# Docking two helices against a greasy, charge-speckled patch

How does a very small protein hold a surface that is greasy in one spot and charged in the next? Nonpolar side chains want to be buried together, while every charge wants an opposite charge or water. A binder for such a site must satisfy both demands with a few side chains on a pair of helices.

The target was a methyltransferase domain-containing protein, and the binder was a 68-residue minibinder. Everything here, structures and outcomes alike, was computed rather than measured: a model judged each interface, and no binding was tested in the laboratory.

Target sequence: MASGTPERRQIRFDVLSQVGNMAGASVLDIGCGFGDFYQYLKDRDIRAKYTGYDINGDLIKICRNKFPEADFEVKDIQKDTIFEKFDFVFSSQTFNNKLQYDDNEKVIKDVLKKAYDICTDRGGVAVDMITSYVDFKEARLHYYKPEEIFSYCKTLTKRVVLRHDYPLFEFAVYMYKDFKGWGKNDTK

Starting binder sequence: VTVAEVRRQYNELREMLGAIEDPSVAAIMEQELAEFETDFGWSGDSADLRELYEEIREKIEALIELQQ

The predicted pose of the binder on its target:
Amino acid sequence: MASGTPERRQIRFDVLSQVGNMAGASVLDIGCGFGDFYQYLKDRDIRAKYTGYDINGDLIKICRNKFPEADFEVKDIQKDTIFEKFDFVFSSQTFNNKLQYDDNEKVIKDVLKKAYDICTDRGGVAVDMITSYVDFKEARLHYYKPEEIFSYCKTLTKRVVLRHDYPLFEFAVYMYKDFKGWGKNDTK
Amino acid sequence: VTVAEVRRQYNELREMLGAIEDPSVAAIMEQELAEFETDFGWSGDSADLRELYEEIREKIEALIELQQ
């Protein structure tokens, strides 16, 4: 079941946070919404330098009022140039609505590539979305094939995790910056 | 909570949502409100449903306040 309940939201954020140790790290949250992931970090006493992006200015105003200690910006992740790098880059359930004037598959791949490019060597990318492995589909939602998203991530890096083992109708991918190959200069 | 109480809460939230004039702003809450209705028969813990109701209510109130 797709979940808005606090319990299910906690499961989702627990899985996203398993990408790595965010303590003292810079974190970008693409599609931050009402700031629920930031609230999760606060509740867990995870002290990260958090930045939230959302295309909706009203949501950013709400976030700034609720969380004046964190940074929130109106951004279109697809169109805007992002000059900053972040140790961890997240996006949770941001791209599940079926697009009228664009291709959901192209959009998620562009976002994954940009998230990977702005991520530092010290961190990782974690993105979750609704899975195609469900019995019933809503007409207004786009359902992603986990194996196709994983395959795309492998074009960016050798270091990819697919999480499809937790009790929600979704999956997550983690990406880490690639390692050097087995060259002669691979020394300690 | 009972089915009747959840139905009443859902109708109350939908009525509040109708006070939002901008359709793109109202659309922010449509998915969460649909999920609230879908989840009430699934939850084994009525405290979770009450907390979800309060969260959605607060979000809608915040959006209404911004348009004033």
């Amino acid at each position: 079941m797709a979940s808005g309940t606090p319990e299910r939201r906690q499961i989702r954020f627990d899985v996203l946070s398993q990408v790595g140790n965010m303590a003292g790290a810079s974190v970008l949250d693409i599609g931050c919404g009402f700031g629920d992931f930031y609230q999760y970090l606060k509740d867990r006493d995870i002290r990260a330098k958090y930045t939230g992006y959302d295309i909706n200015g009203d949501l950013i105003k709400i976030c700034r009022n609720k969380f004046p200690e964190a940074d929130f910006e109106v951004k279109d992740i697809q169109k805007d140039t992002i000059f900053e790098k972040f140790d961890f880059v997240f996006s949770s359930q941001t791209f599940n609505n079926k697009l009228q004037y664009d291709d959901n598959e192209k959009v998620i791949k562009d976002v994954l590539k940009k998230a990977y490019d702005i991520c530092t060597d010290r961190g990782g990318v974690a993105v979750d979305m609704i899975t195609s492995y469900v019995d019933f589909k809503e007409a207004r939602l786009h359902y992603y094939k986990p194996e196709e998203i994983f395959s795309y991530c492998k074009t960016l890096t050798k270091r990819v995790v697919l999480r499809h083992d937790y009790p929600l109708f979704e999956f997550a991918v983690y990406m880490y910056k690639d390692f050097k190959g087995w060259g002669k200069n691979d020394t300690k | 909570v009972t089915v009747a109480e959840v139905r009443r809460q859902y109708n109350e939230l939908r009525e509040m949502l109708g006070a939002i004039e901008d359709p793109s702003v109202a659309a922010i809450m449509e998915q969460e409100l649909a999920e609230f209705e879908t989840d009430f028969g699934w939850s084994g813990d009525s405290a979770d449903l009450r907390e979800l109701y309060e969260e959605i209510r607060e979000k809608i109130e915040a959006l209404i306040e911004l348009q004033q």

## The site and the starting interface

The target offered a flexible N-terminal stretch (M1 to T5), a short helix carrying P6, E7, R8 and R9, and a nonpolar center made by F34, L59 and I62. Acidic D36 and D58 sat close to that center.

The binder answered with its second and third helices. I28, M29 and L63 covered F34, with I28 also reaching L59 and L63 reaching I62. L66 lay over D58, K61 and I62, and W42 rested on M1 and R8. Two charge pairs framed the greasy middle: binder E55 with target R9, and binder K59 with target D36.

Each trial changed the running best at one position. Pause before each verdict and make a guess.

## Around P6, F34 and D58

Trial 1 made the mutation E51->K on the binder's third helix, where E51 had rested against the target's P6. The mutant ranked about level with the start, which remained the running best. K51 still lay against P6, a neutral residue that probably had little preference between the two charges.

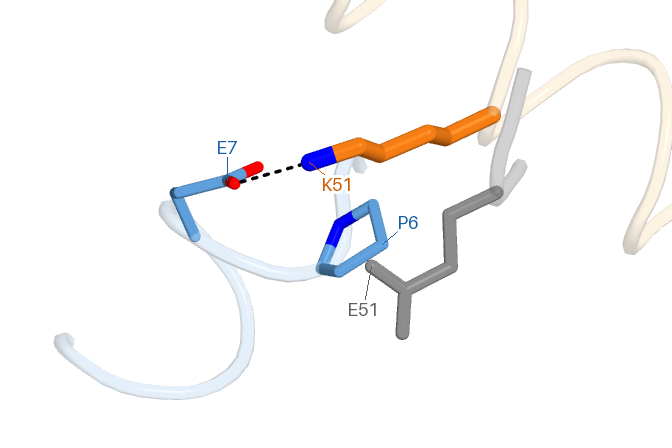
E51->K on the binder, with the old side chain in gray, the new one in orange, and target residues P6 and E7 in blue. Here and below, any dashes link polar atoms that lie close in one sampled model; the text counts only contacts that most of the models share.

Trial 2 made the mutation E32->F on the second helix. E32 had only grazed the target's F34. The modelled interface neither improved nor deteriorated, so the running best stood. F32 did gain packing against target A2, S3 and F34, but the contacts don't explain why this added no predicted benefit.

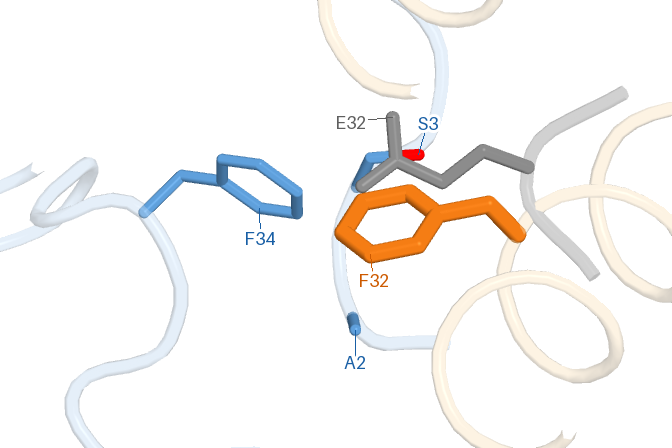
The E32->F mutation on the binder, beside target residues A2, S3 and F34.

Trial 3 made the mutation L66->N near the end of the third helix, where L66 had covered the target's D58, K61 and I62. It was predicted to be tolerated, with no real change in rank, and was not carried forward. N66 kept its packing on K61 and formed a hydrogen bond to the backbone of D58, which may have offset the lost nonpolar contact.

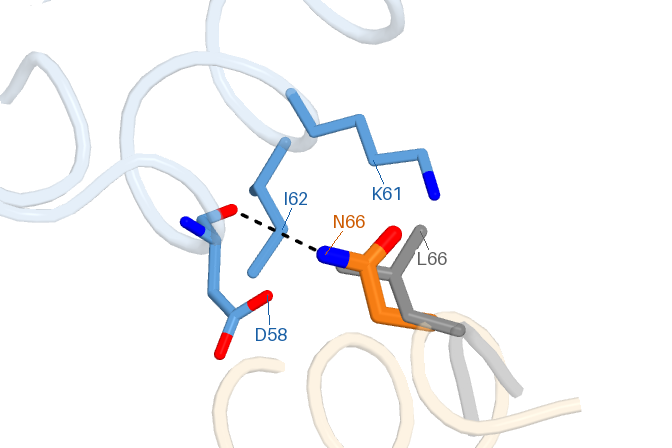
The L66->N mutation on the binder, beside target residues D58, K61 and I62.

Trial 4 returned to E51, this time with E51->I; the starting glutamate had touched P6. Predicted binding was essentially unchanged, and the running best stayed put. I51 also packed on P6, so a nonpolar side chain seemed as acceptable there as a charged one.

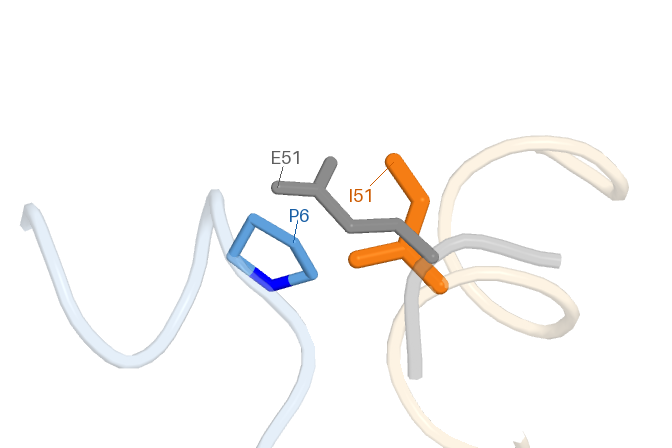
The E51->I mutation on the binder, beside target residue P6.

## Near D36 and N97

Trial 5 made the mutation K59->S on the third helix. K59 had packed on the target's F34 and paired its positive charge with D36, although R9, also positive, was nearby. The mutant was a poorer predicted binder and was dropped. The model gave no trustworthy pose, so its new contacts can't be read; serine is short and uncharged, and probably could not replace the pairing with D36.

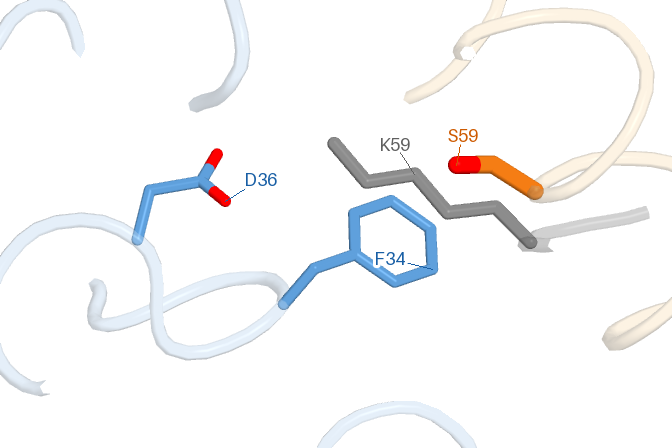
The K59->S mutation on the binder, beside target residues F34 and D36.

Trial 6 made the mutation Q31->H on the second helix, where Q31 had made only a glancing contact with the target's N97. The result was a near tie, and the running best did not change. H31 had no lasting contact with the target, and so little had been there before that little was probably lost.

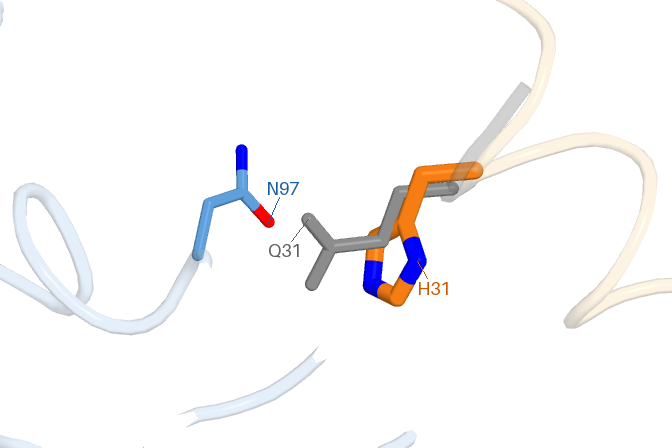
The Q31->H mutation on the binder, beside target residue N97.

## The N56 and D58 edge, and the loop at G4

Trial 7 made the mutation V25->S near the start of the second helix. V25 had merely brushed the target's D58. This was a better predicted binder, and V25->S was carried forward into the running best. S25 formed hydrogen bonds with target N56 and D58, and binder Q31 gained one with N97. A small polar side chain probably suited this polar edge better than valine.

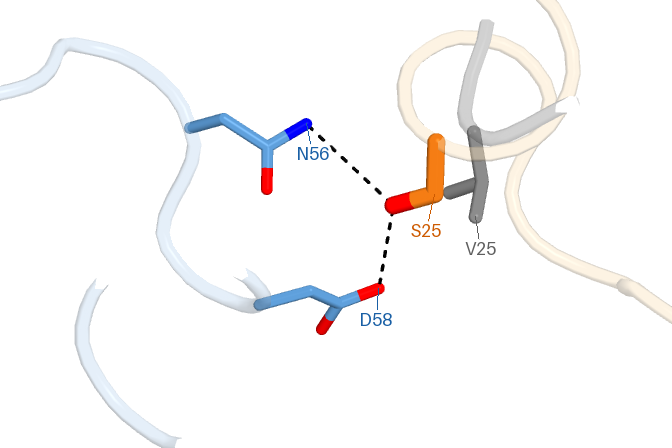
The V25->S mutation on the binder, beside target residues N56 and D58.

Trial 8 made the mutation D22->T in the loop just before that helix. D22 sat near the target's D58, negative beside negative. The mutation was predicted to be severely damaging, and the running best was kept. No reliable pose emerged. The contacts don't explain the loss, since removing a repulsion might have been expected to help.

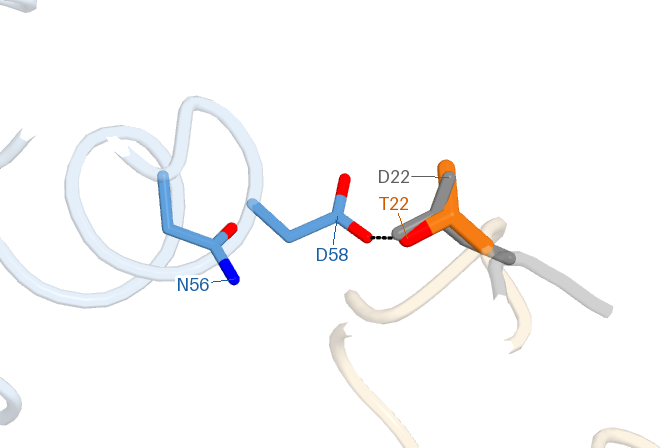
The D22->T mutation on the binder, beside target residues N56 and D58.

Trial 9 made the mutation F40->H at the far end of the second helix, where F40 had no lasting contact with the target. The mutant ranked far worse and was set aside. Its pose could not be trusted either. With no target contact to lose, the likelier inference is that nonpolar F40 supported the binder's own fold.

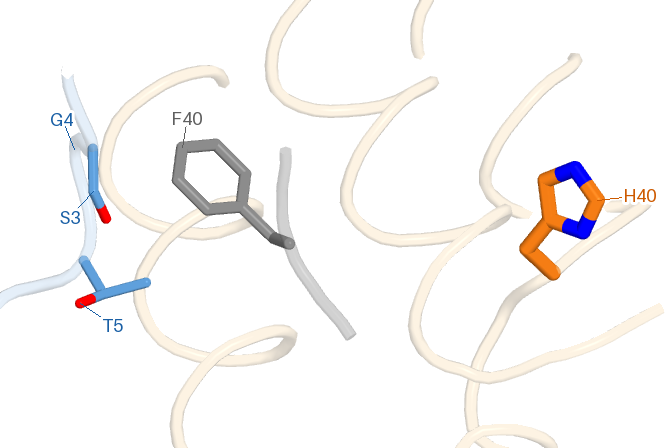
The F40->H mutation, laid onto the earlier design's pose, beside target residues S3, G4 and T5.

Trial 10 made the mutation L66->D, at the leucine that lay over target D58, K61 and I62. Predicted binding was much weaker, and L66 stayed in the running best. The model settled on no dependable pose. Neutral asparagine had been tolerated here, so the added negative charge near D58 was a plausible culprit.

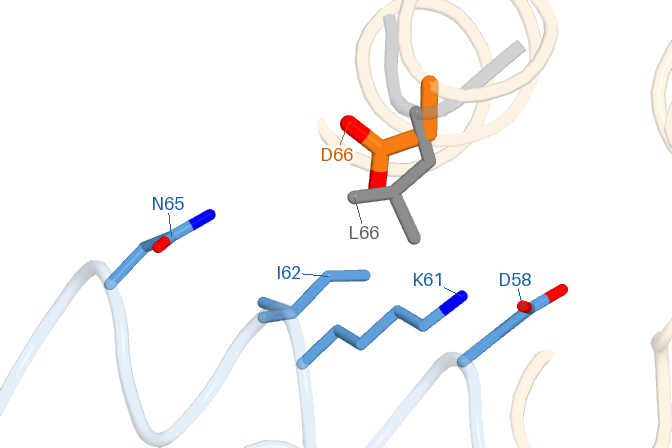
The L66->D mutation, laid onto the earlier design's pose, beside target residues D58, K61, I62 and N65.

## F34, I62 and the E138 to R140 loop

Trial 11 made the mutation L63->I on the third helix. L63 had packed on the target's F34, D58 and I62. The modelled interface improved, so L63->I joined V25->S in the running best. Oddly, I63 touched the same three residues more lightly, while binder I28 picked up packing on M1. The contacts at position 63 therefore don't account for the gain.

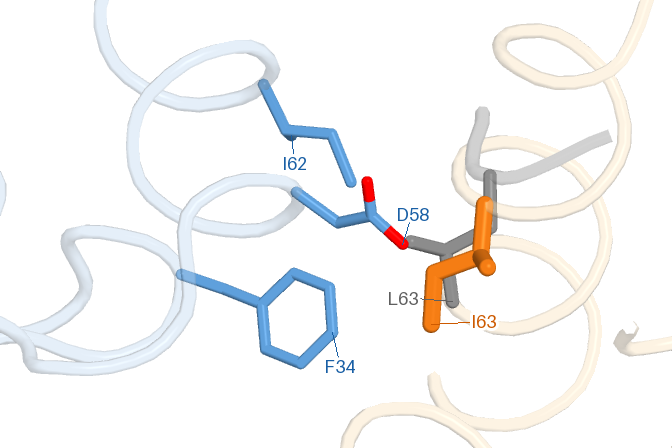
The L63->I mutation on the binder, beside target residues F34, D58 and I62.

Trial 12 made the mutation D22->K, again at the loop residue close to the target's D58. It ranked worse, and D22 was retained. K22 did form a salt bridge with D58, yet two hydrogen bonds disappeared elsewhere: binder S24 with N56, and binder T38 with E138. Those losses may have outweighed the new charge pair.

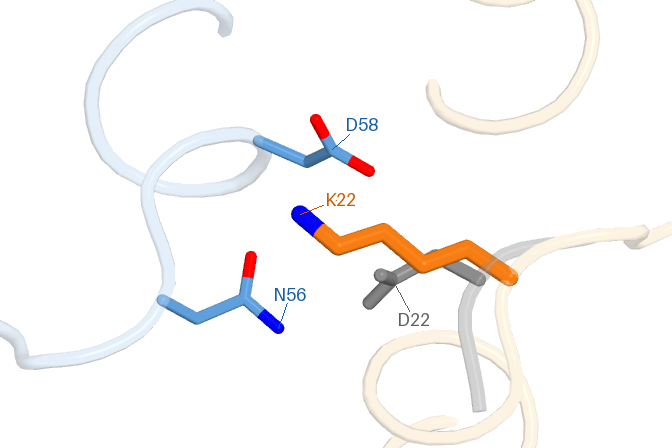
The D22->K mutation on the binder, beside target residues N56 and D58.

Trial 13 made the mutation T38->R on the second helix, where T38 had a hydrogen bond with the target's E138. The mutation was predicted to be tolerated, without moving the running best. R38 packed on E138 and formed a salt bridge with it, but also came near positive R140, so attraction and repulsion may have roughly cancelled.

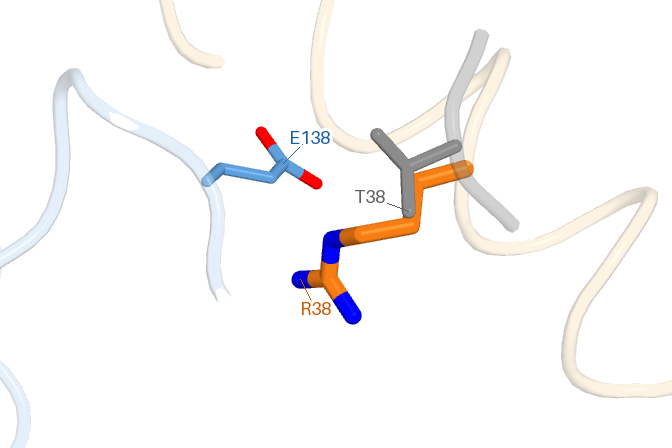
The T38->R mutation on the binder, beside target residue E138.

Trial 14 made the mutation E51->K once more, now in the improved background, where E51 still packed on P6. The two designs ranked about evenly, and E51 was kept. K51 had no lasting target contact this time, and I28 lost its packing on M1. The contact with P6 was probably not worth much.

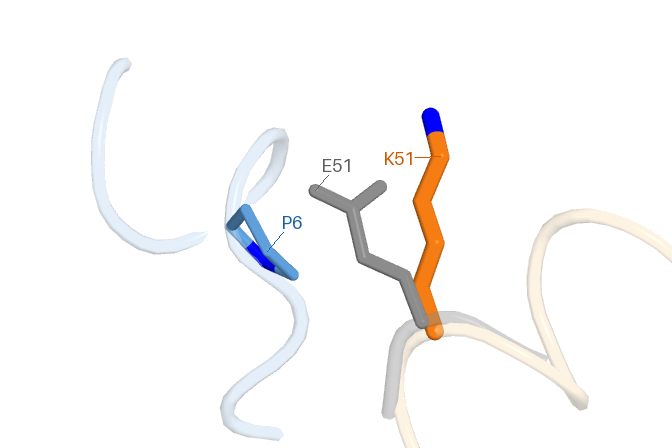
The E51->K mutation in the updated binder, beside target residue P6.

Trial 15 made the mutation A34->K on the second helix, where small A34 had packed against the target's R140. The mutant was a far poorer predicted binder, and A34 stayed. There was no pose worth interpreting. Lysine is both bulkier and positively charged, a likely poor match for a spot beside arginine.

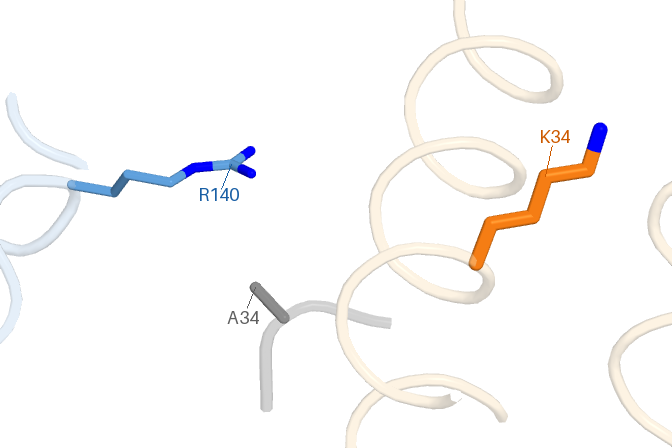
The A34->K mutation, laid onto the earlier design's pose, beside target residue R140.

## D36, the greasy center and P6

Trial 16 made the mutation K59->R on the third helix. In the running best of that moment, K59 packed on the target's F34, and its earlier pairing with D36 was absent from the model. Arginine was predicted to be advantageous, and K59->R was carried forward with V25->S and L63->I. R59 kept the packing on F34 and formed a salt bridge with D36, which probably outweighed having R9 close by.

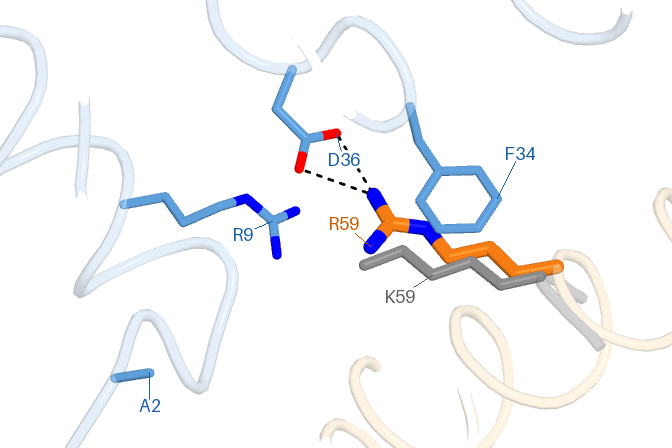
The K59->R mutation on the binder, beside target residues A2, R9, F34 and D36.

Trial 17 made the mutation I63->R, at the position that lightly touched target F34, D58 and I62. Predicted binding was far weaker, and I63 remained. Again the pose was too uncertain to read. A long, charged side chain probably fitted poorly against nonpolar F34 and I62, even with D58 nearby.

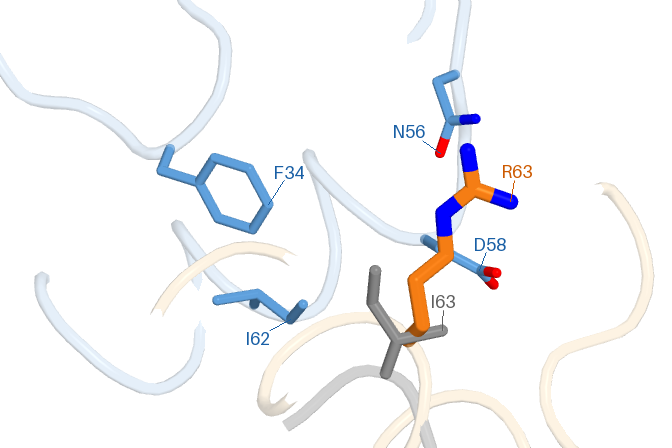
The I63->R mutation, laid onto the earlier design's pose, beside target residues F34, N56, D58 and I62.

Trial 18 made the mutation E51->S, where E51 had packed on P6. The outcome was another near tie, and E51 was kept. S51 only skimmed P6, consistent with a contact that contributed little.

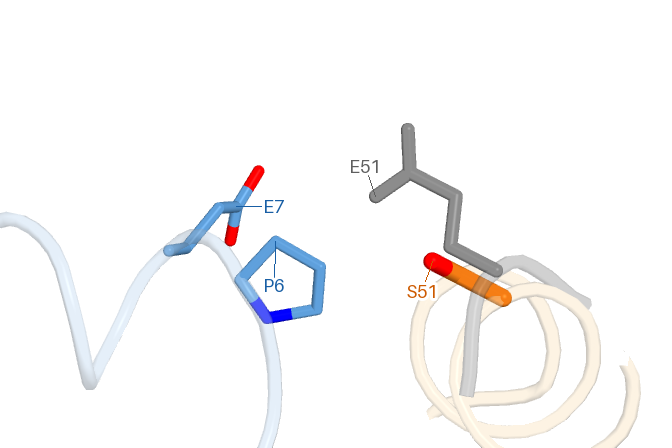
The E51->S mutation on the binder, beside target residues P6 and E7.

## The whole interface

The overall best was the design from trial 16, carrying V25->S, L63->I and K59->R. It ranked far better than the start, and its interface was modelled with confidence.

Final binder sequence: VTVAEVRRQYNELREMLGAIEDPSSAAIMEQELAEFETDFGWSGDSADLRELYEEIRERIEAIIELQQ

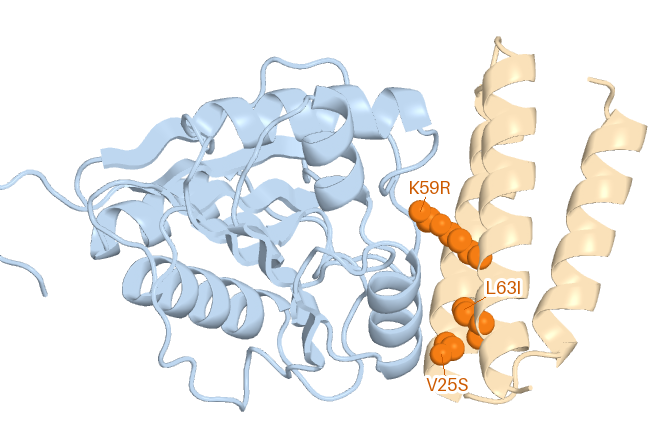
The whole final complex, with the target in pale blue, the binder in pale orange, and the side chains that differ from the start as orange spheres.

## What this target wants from a binder

The predictions favored a nonpolar center ringed by matched polar groups. Position 59 mattered clearly: it called for a long, positive side chain that could cover F34 and reach D36, with arginine ahead of lysine and serine poorer. Position 25 favored a small polar residue beside N56 and D58.

Position 63 favored a nonpolar side chain. Isoleucine ranked above leucine for reasons the contacts left open, and arginine was badly damaging. At 66, leucine and asparagine ranked alike, while a negative charge near D58 was the change to avoid. Position 34 was best left small and uncharged beside R140, judging from the single lysine tried.

Two positions deserved caution. D22 was best kept, although its contacts suggested otherwise, and F40 was best kept although it touched nothing on the target. By contrast, positions 31, 32, 38 and 51 tolerated every mutation tried, so they offered freedom more than predicted gain.

The broader lesson was that a new contact did not guarantee a better rank. F32 gained packing and K22 gained a salt bridge, yet neither improved the predicted interface. The predictions favored polar partners at the rim, nonpolar ones at the center, and respect for residues whose work may lie inside the binder itself.